# Designing a minibinder against hydroxymethylbilane synthase

The binder covers a surface made of a helix, neighboring strands and their loops, where hydrophobic patches lie among charged side chains. The target is hydroxymethylbilane synthase from Pentapetalae, possibly a single domain of it.

Target sequence: MNYGKLPSFINHEETRLAIACERAFLEKLNGSCRTPIAGYACKDKDGNCMFKGLVASPDGTRVLETSRKGSYDFEDMVSMGRDAGEKLLSRAGPGFFDS

Starting binder, with two helices and 73 residues: NKEREELKKFLKEEMKYLIKMLKFVKKLIKKIAKSGPEGSPPAIPKFMEMFDLTFLRLKRAIKALKIVIKEAQ

The two are predicted to dock like this:
């Protein structure tokens, strides 16, 4: 009985999904912005996805953050990142990204 | 093996983006950290922690993937 691609396969797929979630977040905030943007998606102890996103104003004096929880699968995680990015973009408002 | 090469490219692009963000945050730290222990806004440690976690994950994944690709030839 083979176990398939247990150690290597699981690590790469879990990582791929986490990065897809984080990239969806960055794309909503326009990754060409000249200000720090960070997202981190991970699997919690129950096997669910936890995501946290941060964006700072160009001078670093203001920070917006949000978090999400959901299922650890591609569609939920991409939607989660997208929703988090849109939320922070909405809250930033005019002038947040001006230097 | 085509799928593995595509995944490797995907991870490398994310690494390049992460390195760019880390350099940007380091510039901000230098700009505002000269006021002593109270110079940094509370958000900077949060950014550094998240970048460290993501960077470590990507580095490990790329290394493991290089091994799998090499062994598949």
């Amino acid at each position: 009985m083979n176990y398939g691609k247990l150690p290597s396969f699981i690590n790469h797929e879990e990582t791929r999904l986490a990065i897809a979630c984080e990239r969806a977040f960055l794309e909503k905030l326009n990754g060409s912005c000249r200000t720090p943007i960070a997202g981190y998606a991970c699997k919690d102890k129950d096997g669910n996805c936890m995501f946290k996103g941060l964006v700072a104003s160009p001078d670093g004096t203001r920070v917006l953050e949000t978090s999400r929880k959901g299922s650890y699968d591609f569609e939920d995680m991409v939607s989660m990142g997208r929703d988090a990015g849109e939320k922070l973009l909405s809250r930033a408002g005019p002038g947040f990204f001006d230097s | 093996n085509k799928e593995r090469e595509e995944l490797k490219k995907f991870l490398k692009e994310e690494m390049k983006y992460l390195i760019k963000m880390l350099k940007f945050v380091k510039k901000l730290i230098k700009k505002i950290a000269k006021s002593g222990p109270e110079g940094s806004p509370p958000a900077i440690p949060k950014f550094m922690e998240m970048f460290d976690l993501t960077f470590l994950r990507l580095k490990r994944a790329i290394k493991a993937l290089k091994i799998v690709i090499k062994e598949a030839q």

All structures here are computer models, and their effects on binding are predicted, not measured. Each variant makes substitutions in the reference, the best binder so far.

## Variant 1: A61R

The backbone of binder Ala61, in helix 2, hydrogen-bonds to target His12. Does arginine do better?

Prediction: The score is essentially unchanged, and the reference stays. Arginine reaches target Ile10 and Thr15, but the binder shifts and loses a salt bridge to target Arg23, perhaps cancelling any gain.

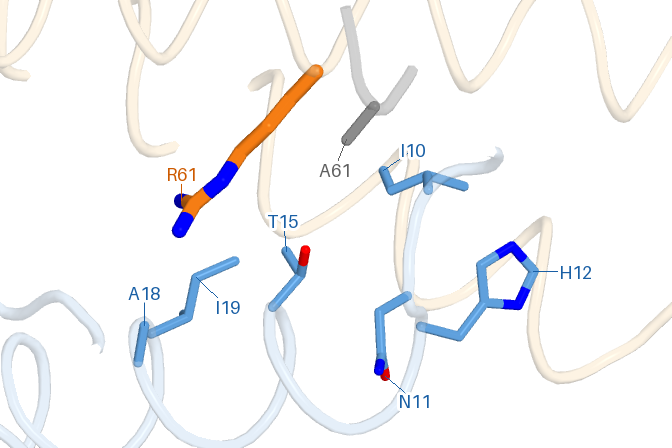
A61R (old side chain gray, new orange) near target Ile10, His12 and Thr15 (blue). These views use one predicted model apiece and draw its polar contacts as dashes; the text counts only contacts that most of the models share.

## Variant 2: T54M

Binder Thr54, in helix 2, grazes target Glu22, Gly39 and Tyr40. What does a longer side chain bring?

Prediction: Methionine is predicted to be tolerated, without displacing the reference. It rests against target Gly39 and Tyr40, apparently to little benefit.

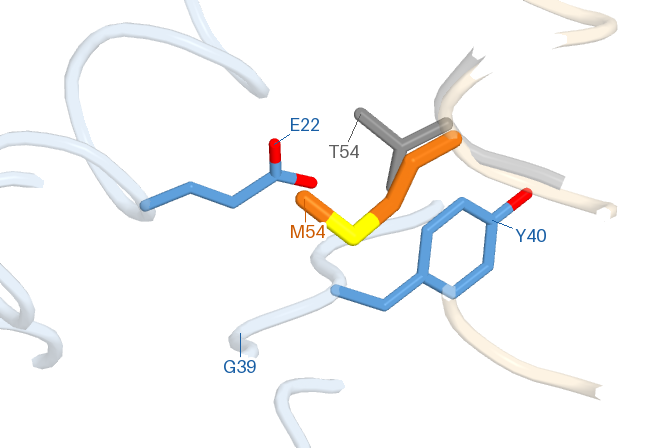
T54M with target Glu22, Gly39 and Tyr40.

## Variant 3: E14K + L53R

Binder Glu14, in helix 1, touches target Ile19 and pairs with Arg23; binder Leu53 lies against target Tyr40. What if both become positive?

Prediction: The variant comes out far behind and is dropped. No reliable bound arrangement emerges. Lysine might repel target Arg23, but either substitution could be responsible.

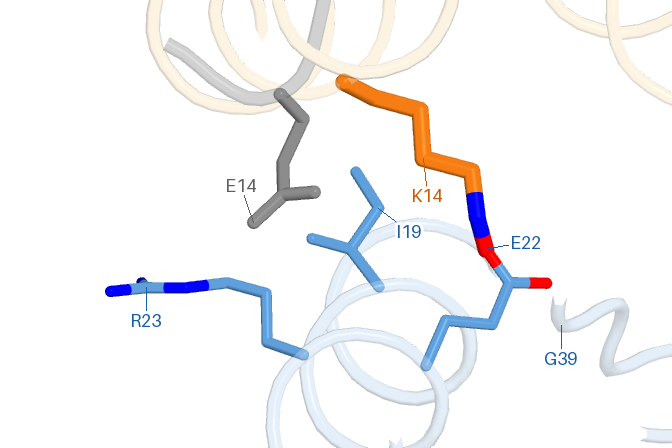
E14K with target Ile19, Glu22 and Arg23.

## Variant 4: E14D + L65A

Binder Glu14 meets target Ile19 and Arg23, while binder Leu65 covers target His12. Can both be shortened?

Prediction: The effect is negative, so the reference stands. Aspartate keeps target Ile19 but loses Arg23, which binder Glu13 picks up. Alanine has no steady partner, so uncovering His12 may contribute.

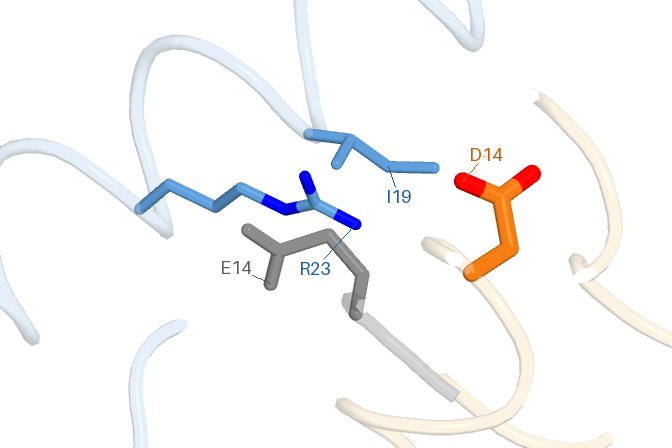
E14D with target Ile19 and Arg23.

## Variant 5: E14K + Y17F + F24Y

Along binder helix 1, Glu14 pairs with target Arg23, Tyr17 touches target Leu26 and Gly31, and Phe24 covers the target's Arg34–Pro36 loop. How does this triple substitution fare?

Prediction: It is far inferior by the score and is discarded. Again the binder cannot be placed with confidence. Both such cases contain E14K, which casts suspicion on lysine without isolating it.

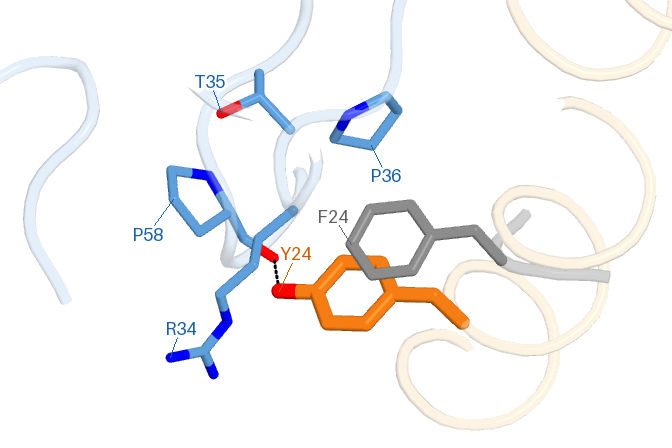
F24Y with target Arg34, Thr35 and Pro36.

## Variant 6: F10L

Binder Phe10, in helix 1, leans on target Ile19. What happens with leucine?

Prediction: It comes out ahead and becomes the reference. Leucine touches both Arg16 and Ile19 of the target. Binder Tyr17 gains target Ala38 and a hydrogen bond to the Gly39 backbone, although binder Glu14 loses its salt bridge. The smaller side chain may let the helix settle more favorably.

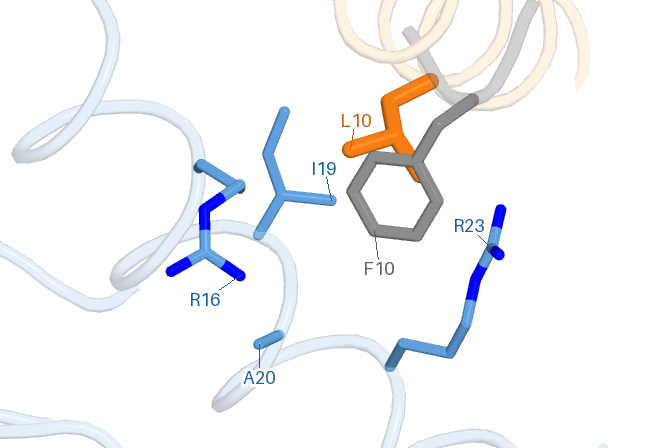
F10L with target Arg16, Ile19 and Arg23.

## Variant 7: I67R

Binder Ile67, late in helix 2, has no steady target partner. Is it free to change?

Prediction: Arginine is predicted to destabilize the complex greatly and is rejected. It only brushes target Pro7, while binder Tyr17 and Met21 lose target Ala38. The cause seems indirect, and local contacts do not explain it.

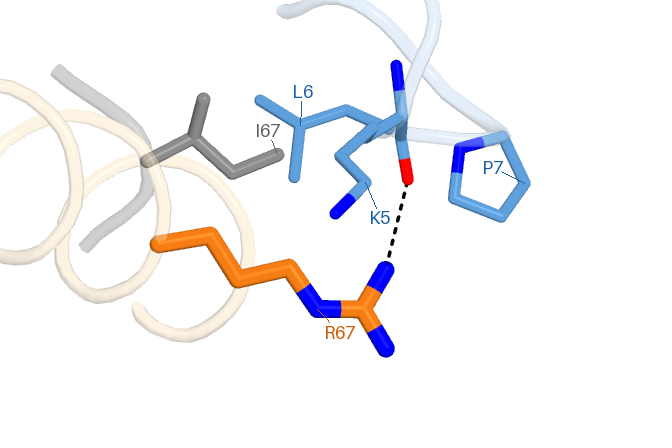
I67R with target Lys5, Leu6 and Pro7.

## Variant 8: K46Y

Binder Lys46, in helix 2, touches target Val63 and forms a salt bridge with Glu65. Can a ring take its place?

Prediction: Tyrosine comes out behind, so lysine stays. The ring meets target Leu54 instead, which apparently does not make up for losing both earlier partners.

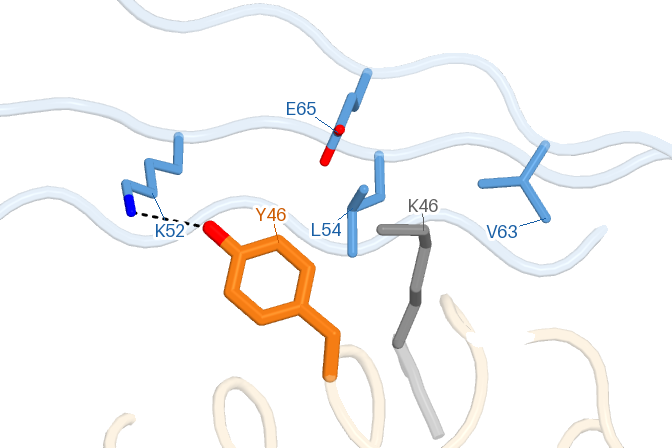
K46Y with target Leu54, Val63 and Glu65.

## Variant 9: E14D + M21Q

Binder Glu14 now sits near the like-charged target Glu22, and binder Met21 contacts target Ala38. What follows from a shorter acid and a polar amide?

Prediction: The pair is predicted to be severely damaging and is dropped. The binder shifts: Asp14 skims target Tyr3, Gln21 hydrogen-bonds to target Arg23, and Tyr17 loses its target partners. Losing methionine's hydrophobic anchoring is a plausible cause.

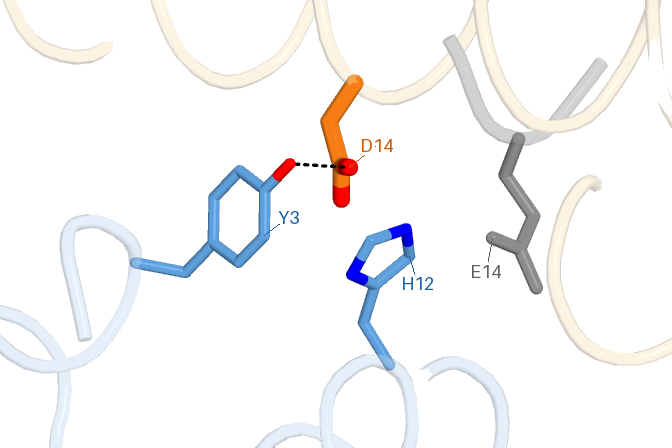
E14D with target Tyr3 and His12, the earlier binder overlaid.

## Variant 10: E49F + L53F

In binder helix 2, Glu49 grazes target Lys52 and Leu53 touches target Tyr40. Do two aromatic rings help?

Prediction: The effect is neutral, leaving the reference in place. Phe53 spans target Tyr40, Lys52 and Leu54, while Phe49 hardly reaches Leu54. The binder shifts and helix 1 loses target Ala38, possibly offsetting the added packing.

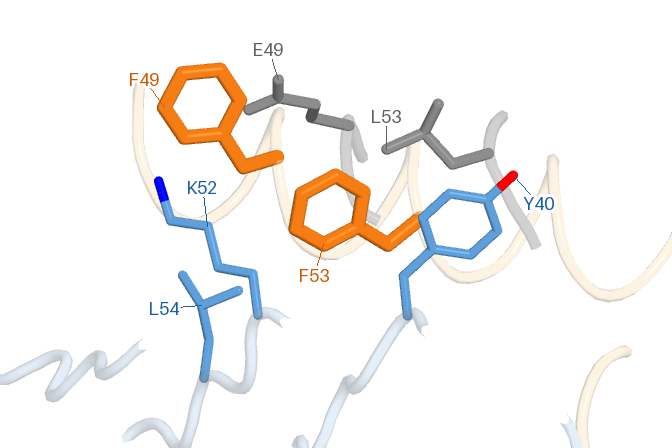
E49F + L53F with target Tyr40, Lys52 and Leu54.

## Variant 11: A43L + K66A

Binder Ala43, early in helix 2, touches target Gly60 and shares a backbone hydrogen bond with it. Binder Lys66 has no steady partner. What if the first grows and the second shrinks?

Prediction: The pair is predicted to be advantageous and becomes the reference. Leu43 lies across target Thr61, Arg62 and Val63, while Ala66 remains unengaged. The binder shifts, restoring Glu14's salt bridge to target Arg23. Leucine's broader packing is a likely contributor, though it is not tested alone.

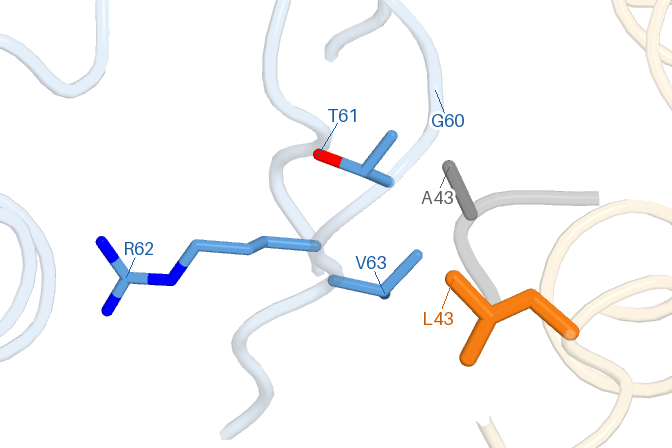
A43L with target Gly60 through Val63, the earlier binder overlaid.

## Variant 12: R60G

Binder Arg60, in helix 2, now touches target Thr15, pairs with Glu22 and hydrogen-bonds to the Ala41 backbone. What does removing its side chain do?

Prediction: The effect is strongly negative, and arginine stays. Glycine holds no steady contact and the binder shifts, even though its Arg57 takes over the Ala41 bond. Arg60 appears to be an anchor.

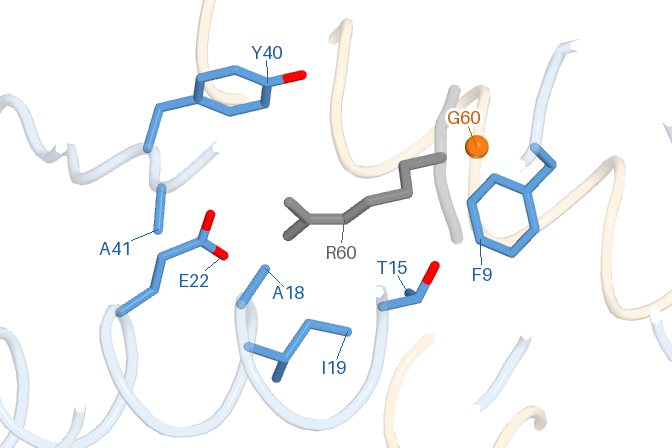
R60G with target Thr15, Glu22 and Ala41.

## Variant 13: K46Y

In this reference, binder Lys46 lies against target Val63 and Glu65, still with its salt bridge. How does tyrosine fare here?

Prediction: It comes out level, and the reference is kept. The salt bridge goes, but this time the ring touches both target residues. That retained packing may explain the difference from variant 8.

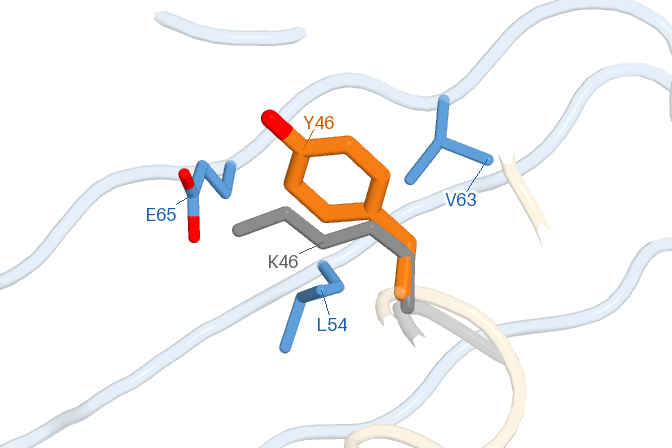
K46Y with target Leu54, Val63 and Glu65.

## Variant 14: E14D

Binder Glu14 touches target Ile19, sits near Glu22 and pairs with Arg23. What does shortening it do by itself?

Prediction: Aspartate is predicted to be tolerated but is not adopted. It gives up Ile19 and keeps the salt bridge, while binder Glu13 also pairs with target Arg23. Here, charge may matter more than length.

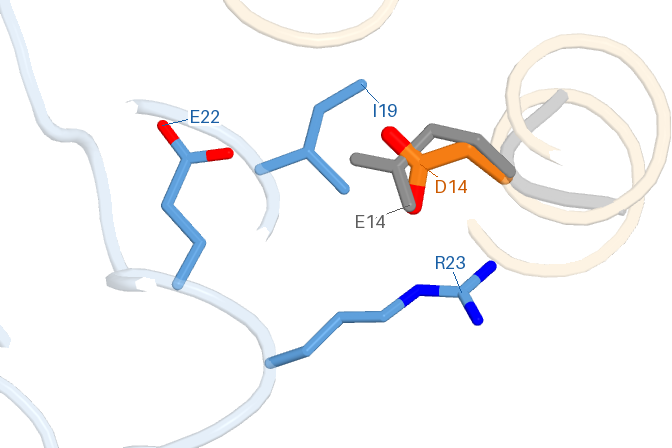
E14D with target Ile19, Glu22 and Arg23.

## Variant 15: L10V + L56V + R60H

Binder Leu10 touches target Ile19, Leu56 touches target Tyr40, and Arg60 links target Thr15, Glu22 and Ala41. Can smaller residues serve?

Prediction: The variant falls far behind and is set aside. Both valines keep their partners, whereas histidine has no steady one. Shorter and mostly uncharged, it is the likeliest cause.

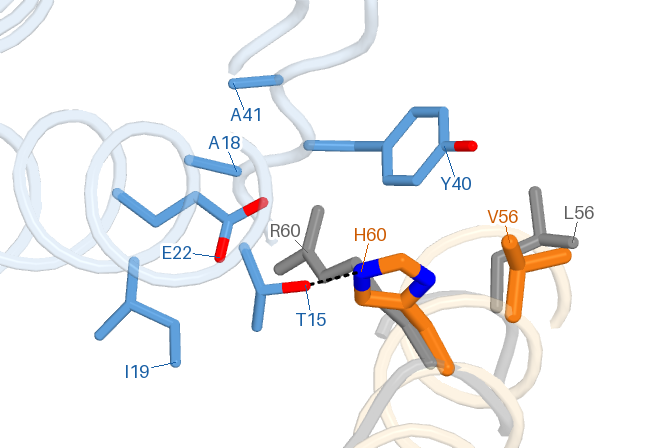
R60H + L56V with target Glu22, Tyr40 and Ala41.

## Variant 16: R60K

Binder Arg60 offers target Glu22 a positive charge and the Ala41 backbone a hydrogen bond. Can lysine do the same?

Prediction: Lysine is far inferior by the score, so arginine remains. It makes no lasting target contact. Charge alone seems insufficient: arginine's reach and its several hydrogen-bond donors probably let it hold both partners.

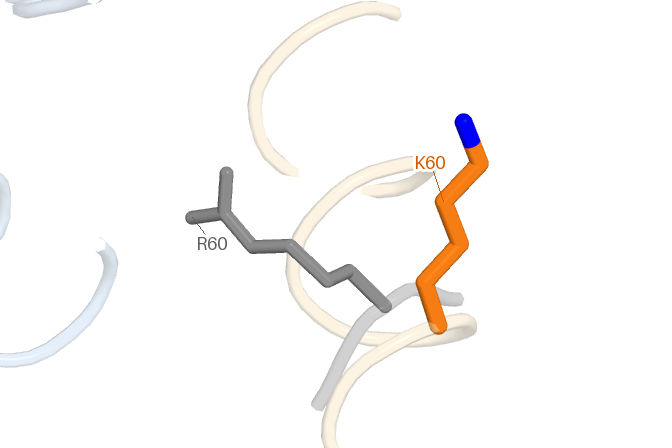
R60K, with the earlier binder overlaid and no target residues drawn.

## Variant 17: Y17F + T54N

Binder Tyr17 rests on target Leu26, and binder Thr54 skims target Ala38. What comes of removing a hydroxyl from one and giving the other an amide?

Prediction: The pair is predicted to destabilize the complex and is not kept. Phe17 retains target Leu26, while Asn54 contacts target Ala38 and hydrogen-bonds to the Ile37 backbone. These contacts do not account for the decline.

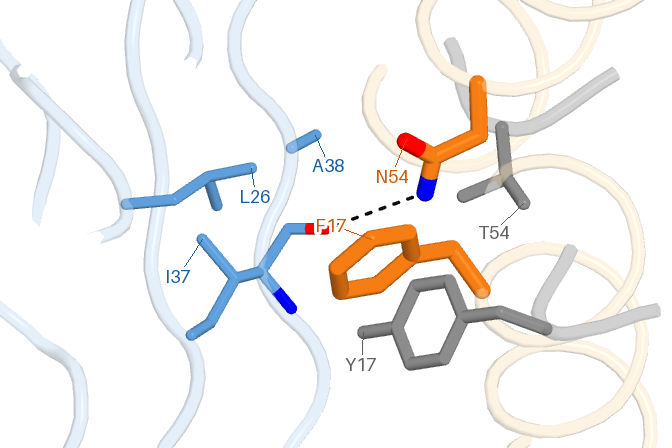
Y17F + T54N with target Leu26, Ile37 and Ala38, the earlier binder overlaid.

## Variant 18: E14D + F24L + T54N

Binder Glu14 touches target Ile19 and pairs with Arg23, Phe24 covers target Cys33 through Pro36, and Thr54 skims target Ala38. How do these substitutions combine?

Prediction: The effect is positive, and the variant becomes the reference. Asp14 keeps the salt bridge, Leu24 fits against target Arg34 and Pro36, and Asn54 again bonds to the target's Ile37 backbone. E14D alone is neutral, so the gain may come from the smaller loop contact, the new hydrogen bond or the combination.

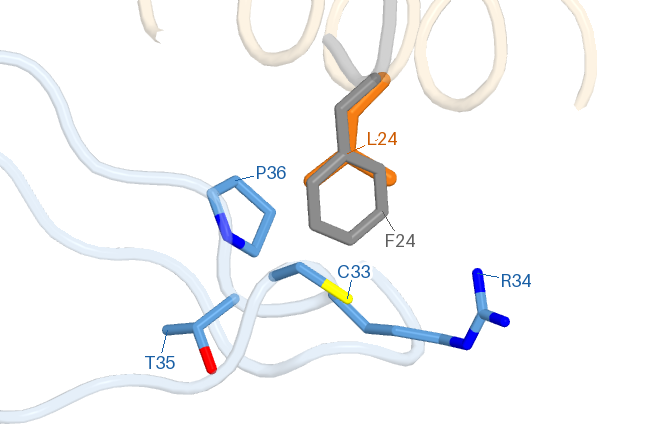
F24L with target Cys33 through Pro36.

## The resulting binder

Variant 18 is the best overall, carrying F10L + E14D + F24L + A43L + T54N + K66A. It comes out far ahead of the start in the prediction, with a confidently modelled interface.

Final sequence: NKEREELKKLLKEDMKYLIKMLKLVKKLIKKIAKSGPEGSPPLIPKFMEMFDLNFLRLKRAIKALAIVIKEAQ

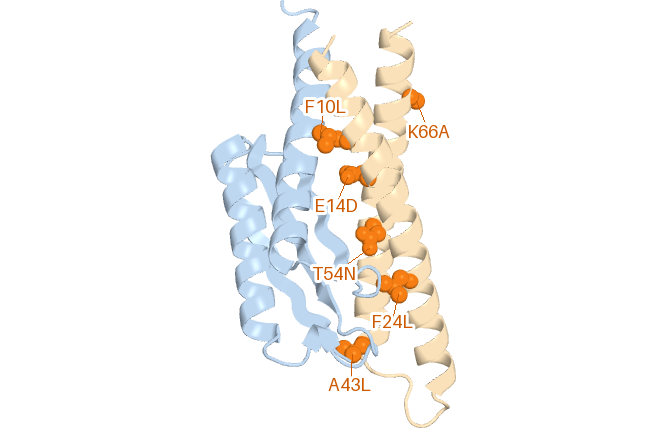
The final complex, with the target pale blue, the binder pale orange and substituted side chains as orange spheres.

## What this target wants

The predictions favor arginine at binder position 60, bridging target Glu22 and the Ala41 backbone, with binder Arg57 also pairing with Glu22. They favor acids at binder positions 13 and 14 facing target Arg23, and lysine at 46 facing target Glu65.

Hydrophobic side chains carry much of the remaining modelled interface. Binder Met21, Leu24 and Leu28 surround target Pro36, while Leu43, Phe47, Met50 and Leu53 cover the strands and adjoining loops. Leucine is preferred to phenylalanine at binder position 10, and binder Asn54 can hydrogen-bond to the target backbone, though its own benefit is unresolved.

The predictions argue against replacing binder Arg60, even with lysine, and against arginine at 67. Lysine at 14 and glutamine at 21 also look risky, although both appear only alongside other substitutions.